Side-chain changes in a nanobody modelled against a KTSC domain-containing protein

The starting design is a 120-residue nanobody that sits against the strands and neighbouring loops of a KTSC domain-containing protein from Streptomyces. Both the complexes and the binding outcomes described here are computed, not measured.

Target: MALSVSSDREWIIRNAKGRKFVYESAAEAFGELHEYGEGAVVLTREVYRGMFRTKPVTDWQEVAPPTATPEVEG

Starting binder: EVQLAESGGGLVEPGGSLRLSCAASGRIGSLLIMGWGRQAPGKQRELVATITTFGKTEYVDSVKGRFTISRDNAKNTVYLQMNSLKPEDTAVYYCNALTLGDDDDYDDSWGQGTQVTVSS

Folding the sequences together gives this model.
Amino acid sequence: MALSVSSDREWIIRNAKGRKFVYESAAEAFGELHEYGEGAVVLTREVYRGMFRTKPVTDWQEVAPPTATPEVEG
Amino acid sequence: EVQLAESGGGLVEPGGSLRLSCAASGRIGSLLIMGWGRQAPGKQRELVATITTFGKTEYVDSVKGRFTISRDNAKNTVYLQMNSLKPEDTAVYYCNALTLGDDDDYDDSWGQGTQVTVSS
């Protein structure tokens, strides 16, 4: 059995003052990013999630905004 | 900082049910996980159930199938439904929250506790 030492991801918006707000996914974060003003960025990192504990595995990495118009041709 | 307010503890017969509630307020945009711990007299506090802000749940084995954690996003409130209660579930139950704090740190917050007593 592969125990899920459960690599998981955190998704956040970090505003210009460094305050962090948690989101379920990059898409949810980008959907709200416009509410945060200039200097806010979407970040992600991998975390280790053991039994009732969470520990970061990577540093925060900036997520590139989604390319516009992904579904034009259907 | 988040603030936690528990309610719903009490005295119940073995086999009975009880529902605990915990409302979070304050810096709720940084909440990652809420949950419940318990501490019986003379024992260490143990986490029993957690739920992420996105609905993923975890339970310790001793409560699986009997306890259900759930949340109400509109009220920033989590619930612990405790069914089939046993005397060994007697403890002070504490609400717990994990928030993403400074830089790489997590902040771990606990409520004041609510007594659950399972006794005839």

Numbering runs sequentially along each chain, without an antibody scheme. In the binder's CDR1, G29 makes a backbone-to-backbone hydrogen bond with target V22, and R27 lies near the like charge of target R19. Binder L32, F54 and L100 gather around target V22, while binder L47, T50 and V60 rest on target F52. From CDR3, Y106 reaches target E10 and R45. Each variant is built on the baseline, the best design so far, and compared with it. Swaps are always in the binder.

We begin with L32->P in CDR1, where the leucine lies against target E10 and V22. The proline form of the binder is predicted to grip the target less tightly. It has no reliable modelled pose, so its contacts are unknown. Proline restricts the backbone and lacks an amide hydrogen, which may distort the loop beside target V22.

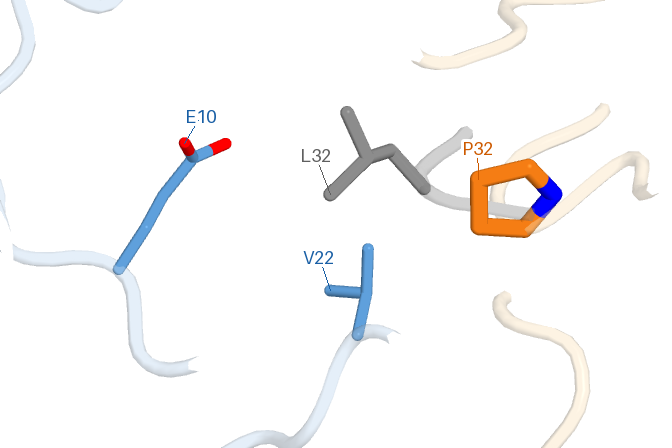
L32->P beside target E10 and V22, with the old side chain in gray, the new one in orange and target residues in blue. Here and below, any dashes link polar atoms that lie close in one sampled model; a bond that most other predictions lack is treated as absent in the text.

Y106->N replaces a tyrosine that hydrogen-bonds to target E10 and R45 and packs against target E10, T54 and P56. Predicted affinity decreases relative to the baseline, and the binder's placement becomes uncertain. Asparagine can form hydrogen bonds, but probably has neither the reach nor the broad face of the ring.

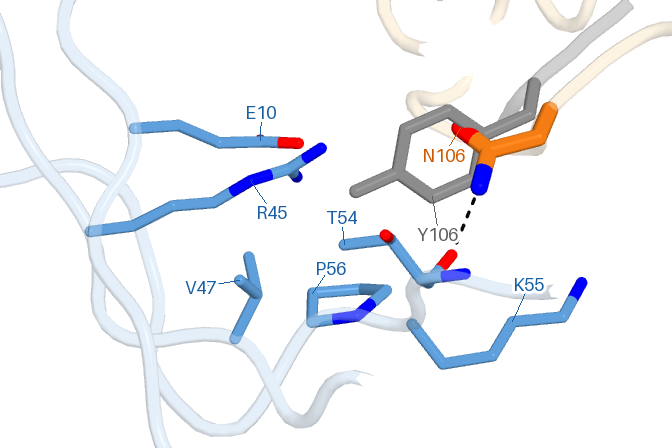
Y106->N with target E10, R45, V47, T54, K55 and P56.

G29->I/T50->W alters both the glycine bonded to the backbone of target V22 and the CDR2 threonine resting on target F52. According to the prediction, the pair makes the binder worse at holding the target. No dependable pose emerges. Isoleucine could hinder the backbone pairing, or tryptophan could crowd target F52, but the two effects cannot be separated.

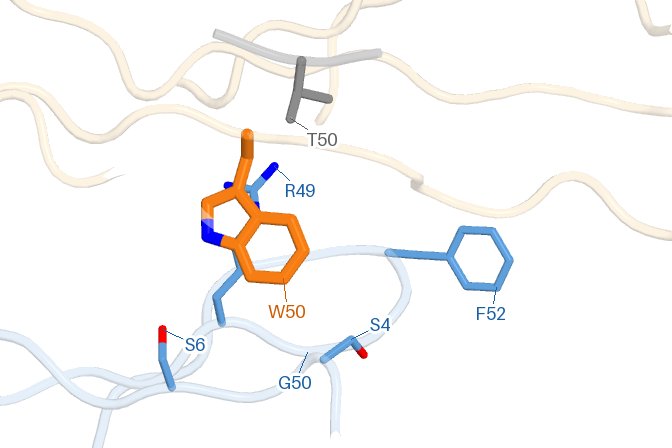
The T50->W swap with target S4, S6, R49, G50 and F52.

G101->Y puts a large ring on a CDR3 glycine that only grazes target K20. If tested, it should come out behind the baseline. The model cannot place this variant with confidence. The loop may need glycine's freedom to bend, or have little room for a side chain here.

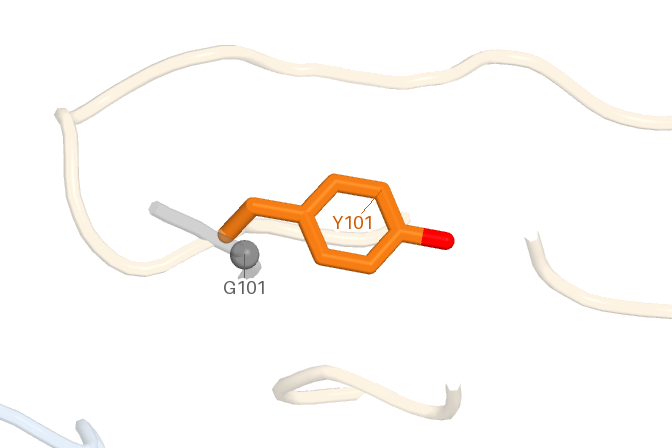
G101->Y, with no target residue near enough to be drawn.

L98->E/L100->F changes two CDR3 leucines, the first brushing target T54 and the second lying against target K20, V22 and W60. This form is expected to grip the target less tightly, and its pose is unresolved. A charge at binder position 98 may be costly to bury, and a rigid ring may fit poorly at 100. Either or both could be responsible.

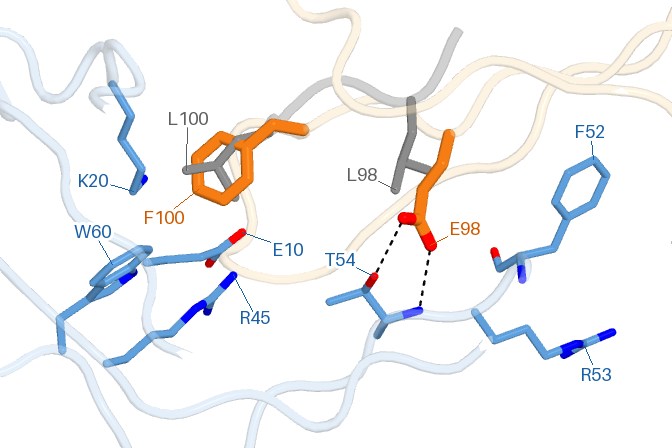
L98->E/L100->F with target E10, K20, R45, F52, R53, T54 and W60.

K56->I replaces a CDR2 lysine that has no consistent contact with the target. Computed affinity increases, and this variant becomes the baseline. The isoleucine makes no lasting contact either, but other contacts shift. Binder N96 gains a hydrogen bond and binder D108 a salt bridge, both with target R53. Binder Y106 adds a hydrogen bond to target T54, while binder L32 loses its packing on target E10. The benefit seems indirect, perhaps from removing a positive charge near a surface rich in arginine and lysine.

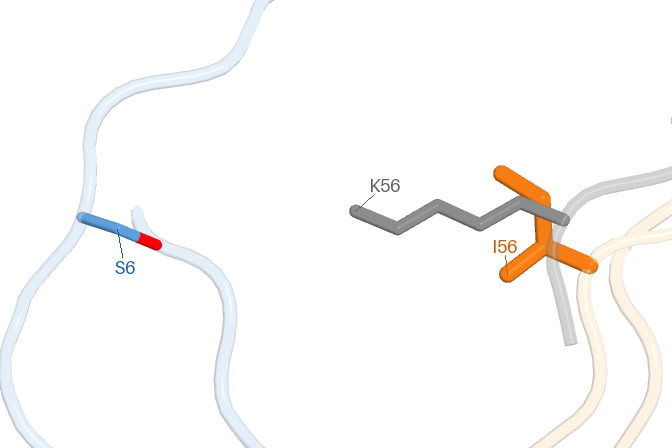
K56->I with target S6.

Y106->V removes the tyrosine, which in this baseline hydrogen-bonds to target E10 and T54 and packs on both and on target P56. The prediction is that it makes the binder far worse at holding the target. No credible pose is found. Valine is short and has no polar group, so it probably gives up both the bonds and much of the packing.

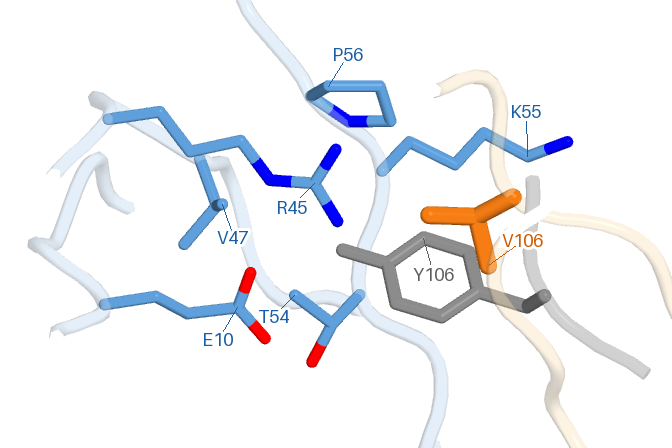
Y106->V with target E10, R45, V47, T54, K55 and P56.

I33->Y enlarges a CDR1 residue in light contact with target F52 and R53. In a test, it would be expected to trail the baseline. The new ring does pack on target R53, but binder Y106 loses its hydrogen bond to target T54. Added bulk may nudge the binder out of position, so that a new contact costs an existing one.

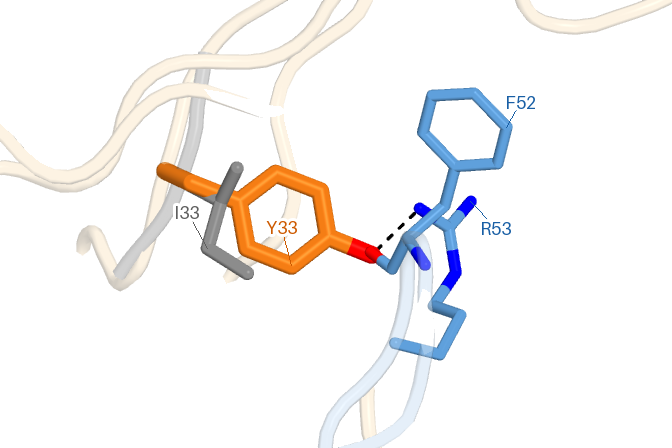
I33->Y with target F52 and R53.

L98->V shortens a leucine that now packs against target R53. The valine form is predicted to grip the target more tightly and is carried forward. It packs on the same arginine, so the contacts do not explain the gain. Possibly a compact, branched side chain steadies the base of CDR3 while still covering the nonpolar stem of target R53.

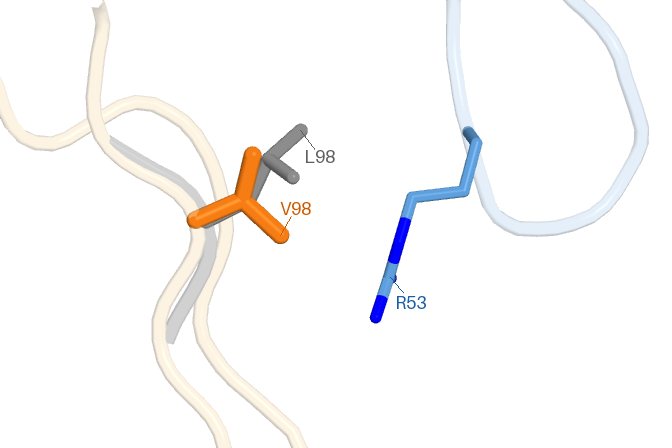
L98->V with target R53.

D108->W replaces the CDR3 aspartate that forms a salt bridge with target R53. Modelled affinity falls sharply from the baseline, and no trustworthy pose remains. Tryptophan can stack on arginine in some settings, but here it likely sacrifices a useful charge pair and adds bulk that is hard to accommodate.

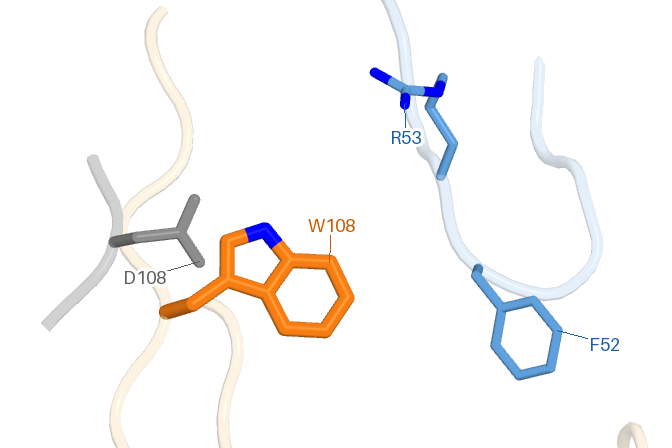
D108->W with target F52 and R53.

L32->K puts a positive charge in place of the leucine packed against target V22. By the prediction, this makes the binder much worse at holding the target. Its position on the target is uncertain. Although the acidic target E10 is nearby, a long, charged side chain is probably a poor partner for the nonpolar target V22.

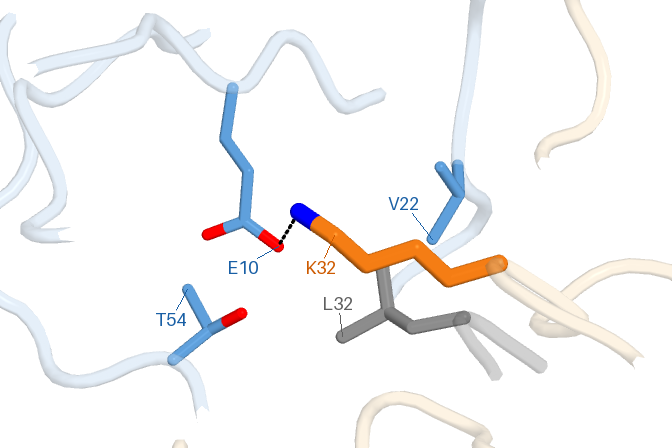
L32->K with target E10, V22 and T54.

L32->V trims that same leucine, again where it meets target V22. If tested, it should come out ahead of the baseline, and it becomes the new one. The valine touches target E10 and V22 only lightly, while binder L100 gains packing on target V22. A smaller nonpolar residue may let CDR3 settle closer, without lysine's charge or proline's backbone constraint.

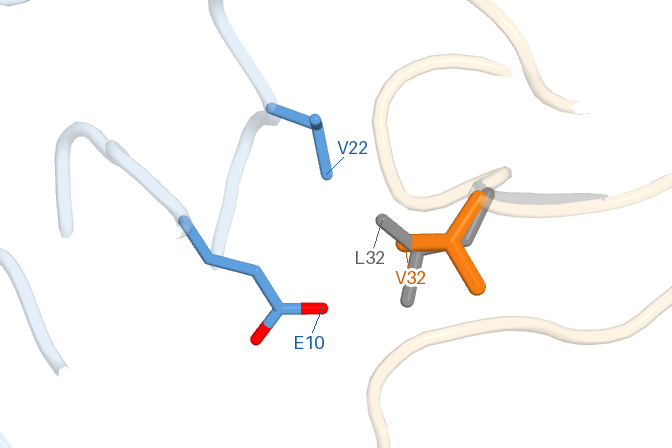
L32->V with target E10 and V22.

E58->G strips away a CDR2 side chain that rests on target M51 and F52. The glycine form is computed to grip the target about as tightly, so the baseline keeps its glutamate. Glycine makes only faint contact with those two residues, and the hydrogen bond from binder Y106 to target T54 disappears. Apparently these losses are minor or offset. That bond alone is therefore unlikely to explain the result for I33->Y.

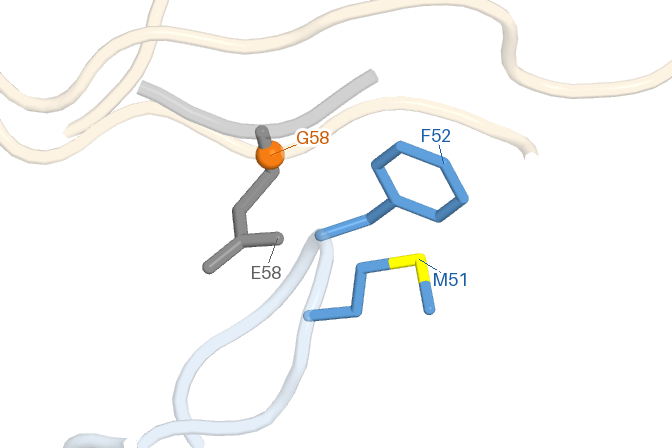
E58->G with target M51 and F52.

Y106->L replaces the tyrosine, now hydrogen-bonded to target E10, R45 and T54 and packed against target E10 and P56. Predicted affinity drops steeply against the baseline, and the model settles on no clear pose. Taken with asparagine and valine, this suggests that neither polarity nor nonpolar bulk suffices alone. Tyrosine offers a flat ring and a hydroxyl together.

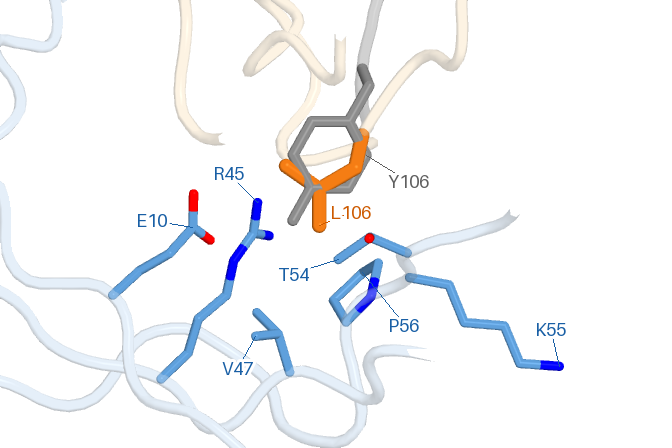
Y106->L with target E10, R45, V47, T54, K55 and P56.

F54->I changes the CDR2 phenylalanine lying across target V22, Y23 and E24. According to the prediction, it leaves the binder far worse at holding the target. The variant cannot be placed reliably. Isoleucine is also hydrophobic, so the likely issue is shape: a branched chain may not cover this stretch as a flat ring does.

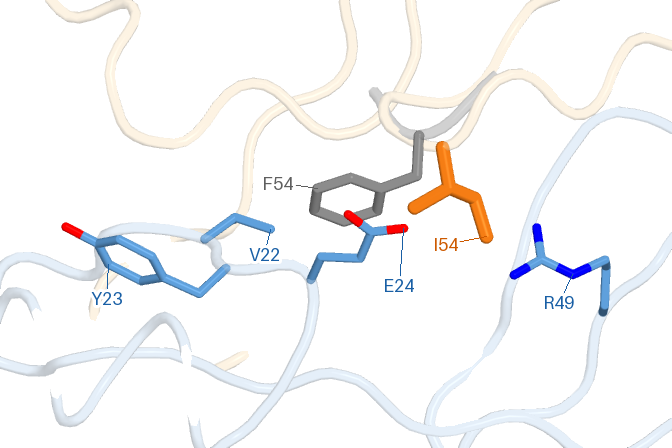
F54->I laid onto the earlier design's pose, with target V22, Y23 and E24.

D103->E/D104->S changes two neighbouring CDR3 aspartates. Binder D103 just brushes target K20. Binder D104 forms a salt bridge with target K20, a backbone hydrogen bond to target R45, and a hydrogen bond and packing contact with target W60. The pair is expected to come out ahead of the baseline, and both swaps are kept. Neither new residue holds a consistent target contact. Instead, binder D105 gains a salt bridge with target R45 and packs on target P56, and binder S30 hydrogen-bonds to the backbone of target K20. The loop probably rearranges into a better overall fit, though neither swap can be credited alone.

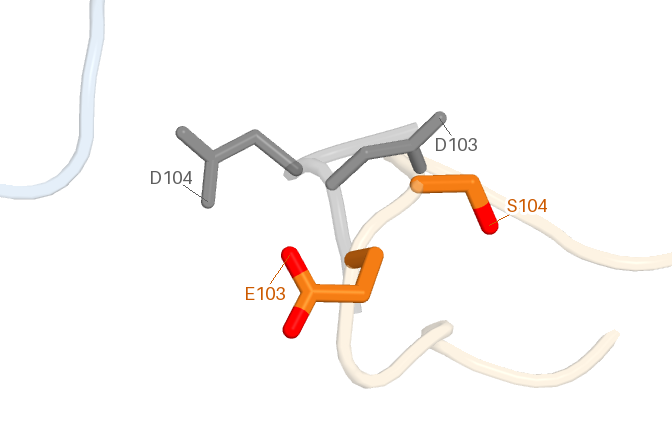
D103->E/D104->S, with the old binder laid onto the new pose and no target residue close enough to be drawn.

G101->S adds a small side chain to the glycine, whose backbone now hydrogen-bonds to target K20. The serine form is predicted to grip the target less tightly. The bond survives, so the contacts give no explanation. Since tyrosine also fared worse, the loop may favor a backbone shape that glycine adopts most easily.

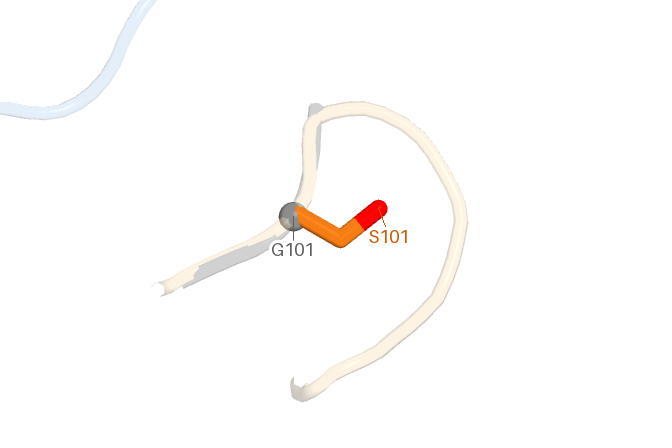
G101->S, with no target residue within drawing range.

V98->A shrinks the valine that packs against target R53. With the baseline as reference, computed affinity decreases greatly. Alanine hardly reaches target R53, and binder Y106 loses its packing on target P56. This position seems to have a best size: leucine is somewhat too large, and alanine too small to support the surrounding contacts.

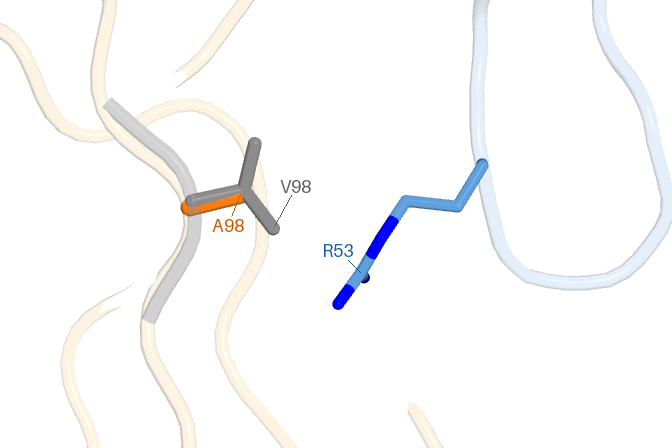
V98->A with target R53.

The best design overall carries L32->V/K56->I/L98->V/D103->E/D104->S. It is predicted to bind far better than the starting design, and its interface is modelled with confidence. In this complex, binder V32 packs on target V22 and binder I56 reaches target R49.

Final binder: EVQLAESGGGLVEPGGSLRLSCAASGRIGSLVIMGWGRQAPGKQRELVATITTFGITEYVDSVKGRFTISRDNAKNTVYLQMNSLKPEDTAVYYCNAVTLGDESDYDDSWGQGTQVTVSS

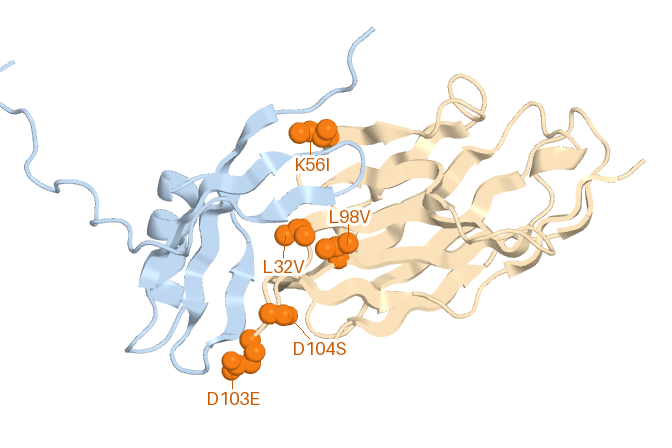
The whole final complex, with the target in pale blue, the binder in pale orange and side chains that differ from the start as orange spheres.

For this target, the predictions favor two aromatic anchors on the binder: Y106, bonding to target E10, R45 and T54 and packing on target P56, and F54, lying across target V22, Y23 and E24. They favor valine at binder positions 32 and 98, against target V22 and R53, and glycine at binder 101 beside target K20. Binder D108 supplies a negative charge for target R53, and in the best model binder D105 does the same for target R45. Isoleucine is preferred to lysine at binder 56, while binder 58 tolerates losing its side chain. Binder G29, T50 and L100 also line the interface and are sensible to keep, though they were changed only in pairs.

The predictions argue against giving up either aromatic anchor or the charge at binder 108. They also disfavor proline or lysine at binder 32, a bulky ring at binder 33, a side chain at binder 101 and shrinking binder 98 to alanine.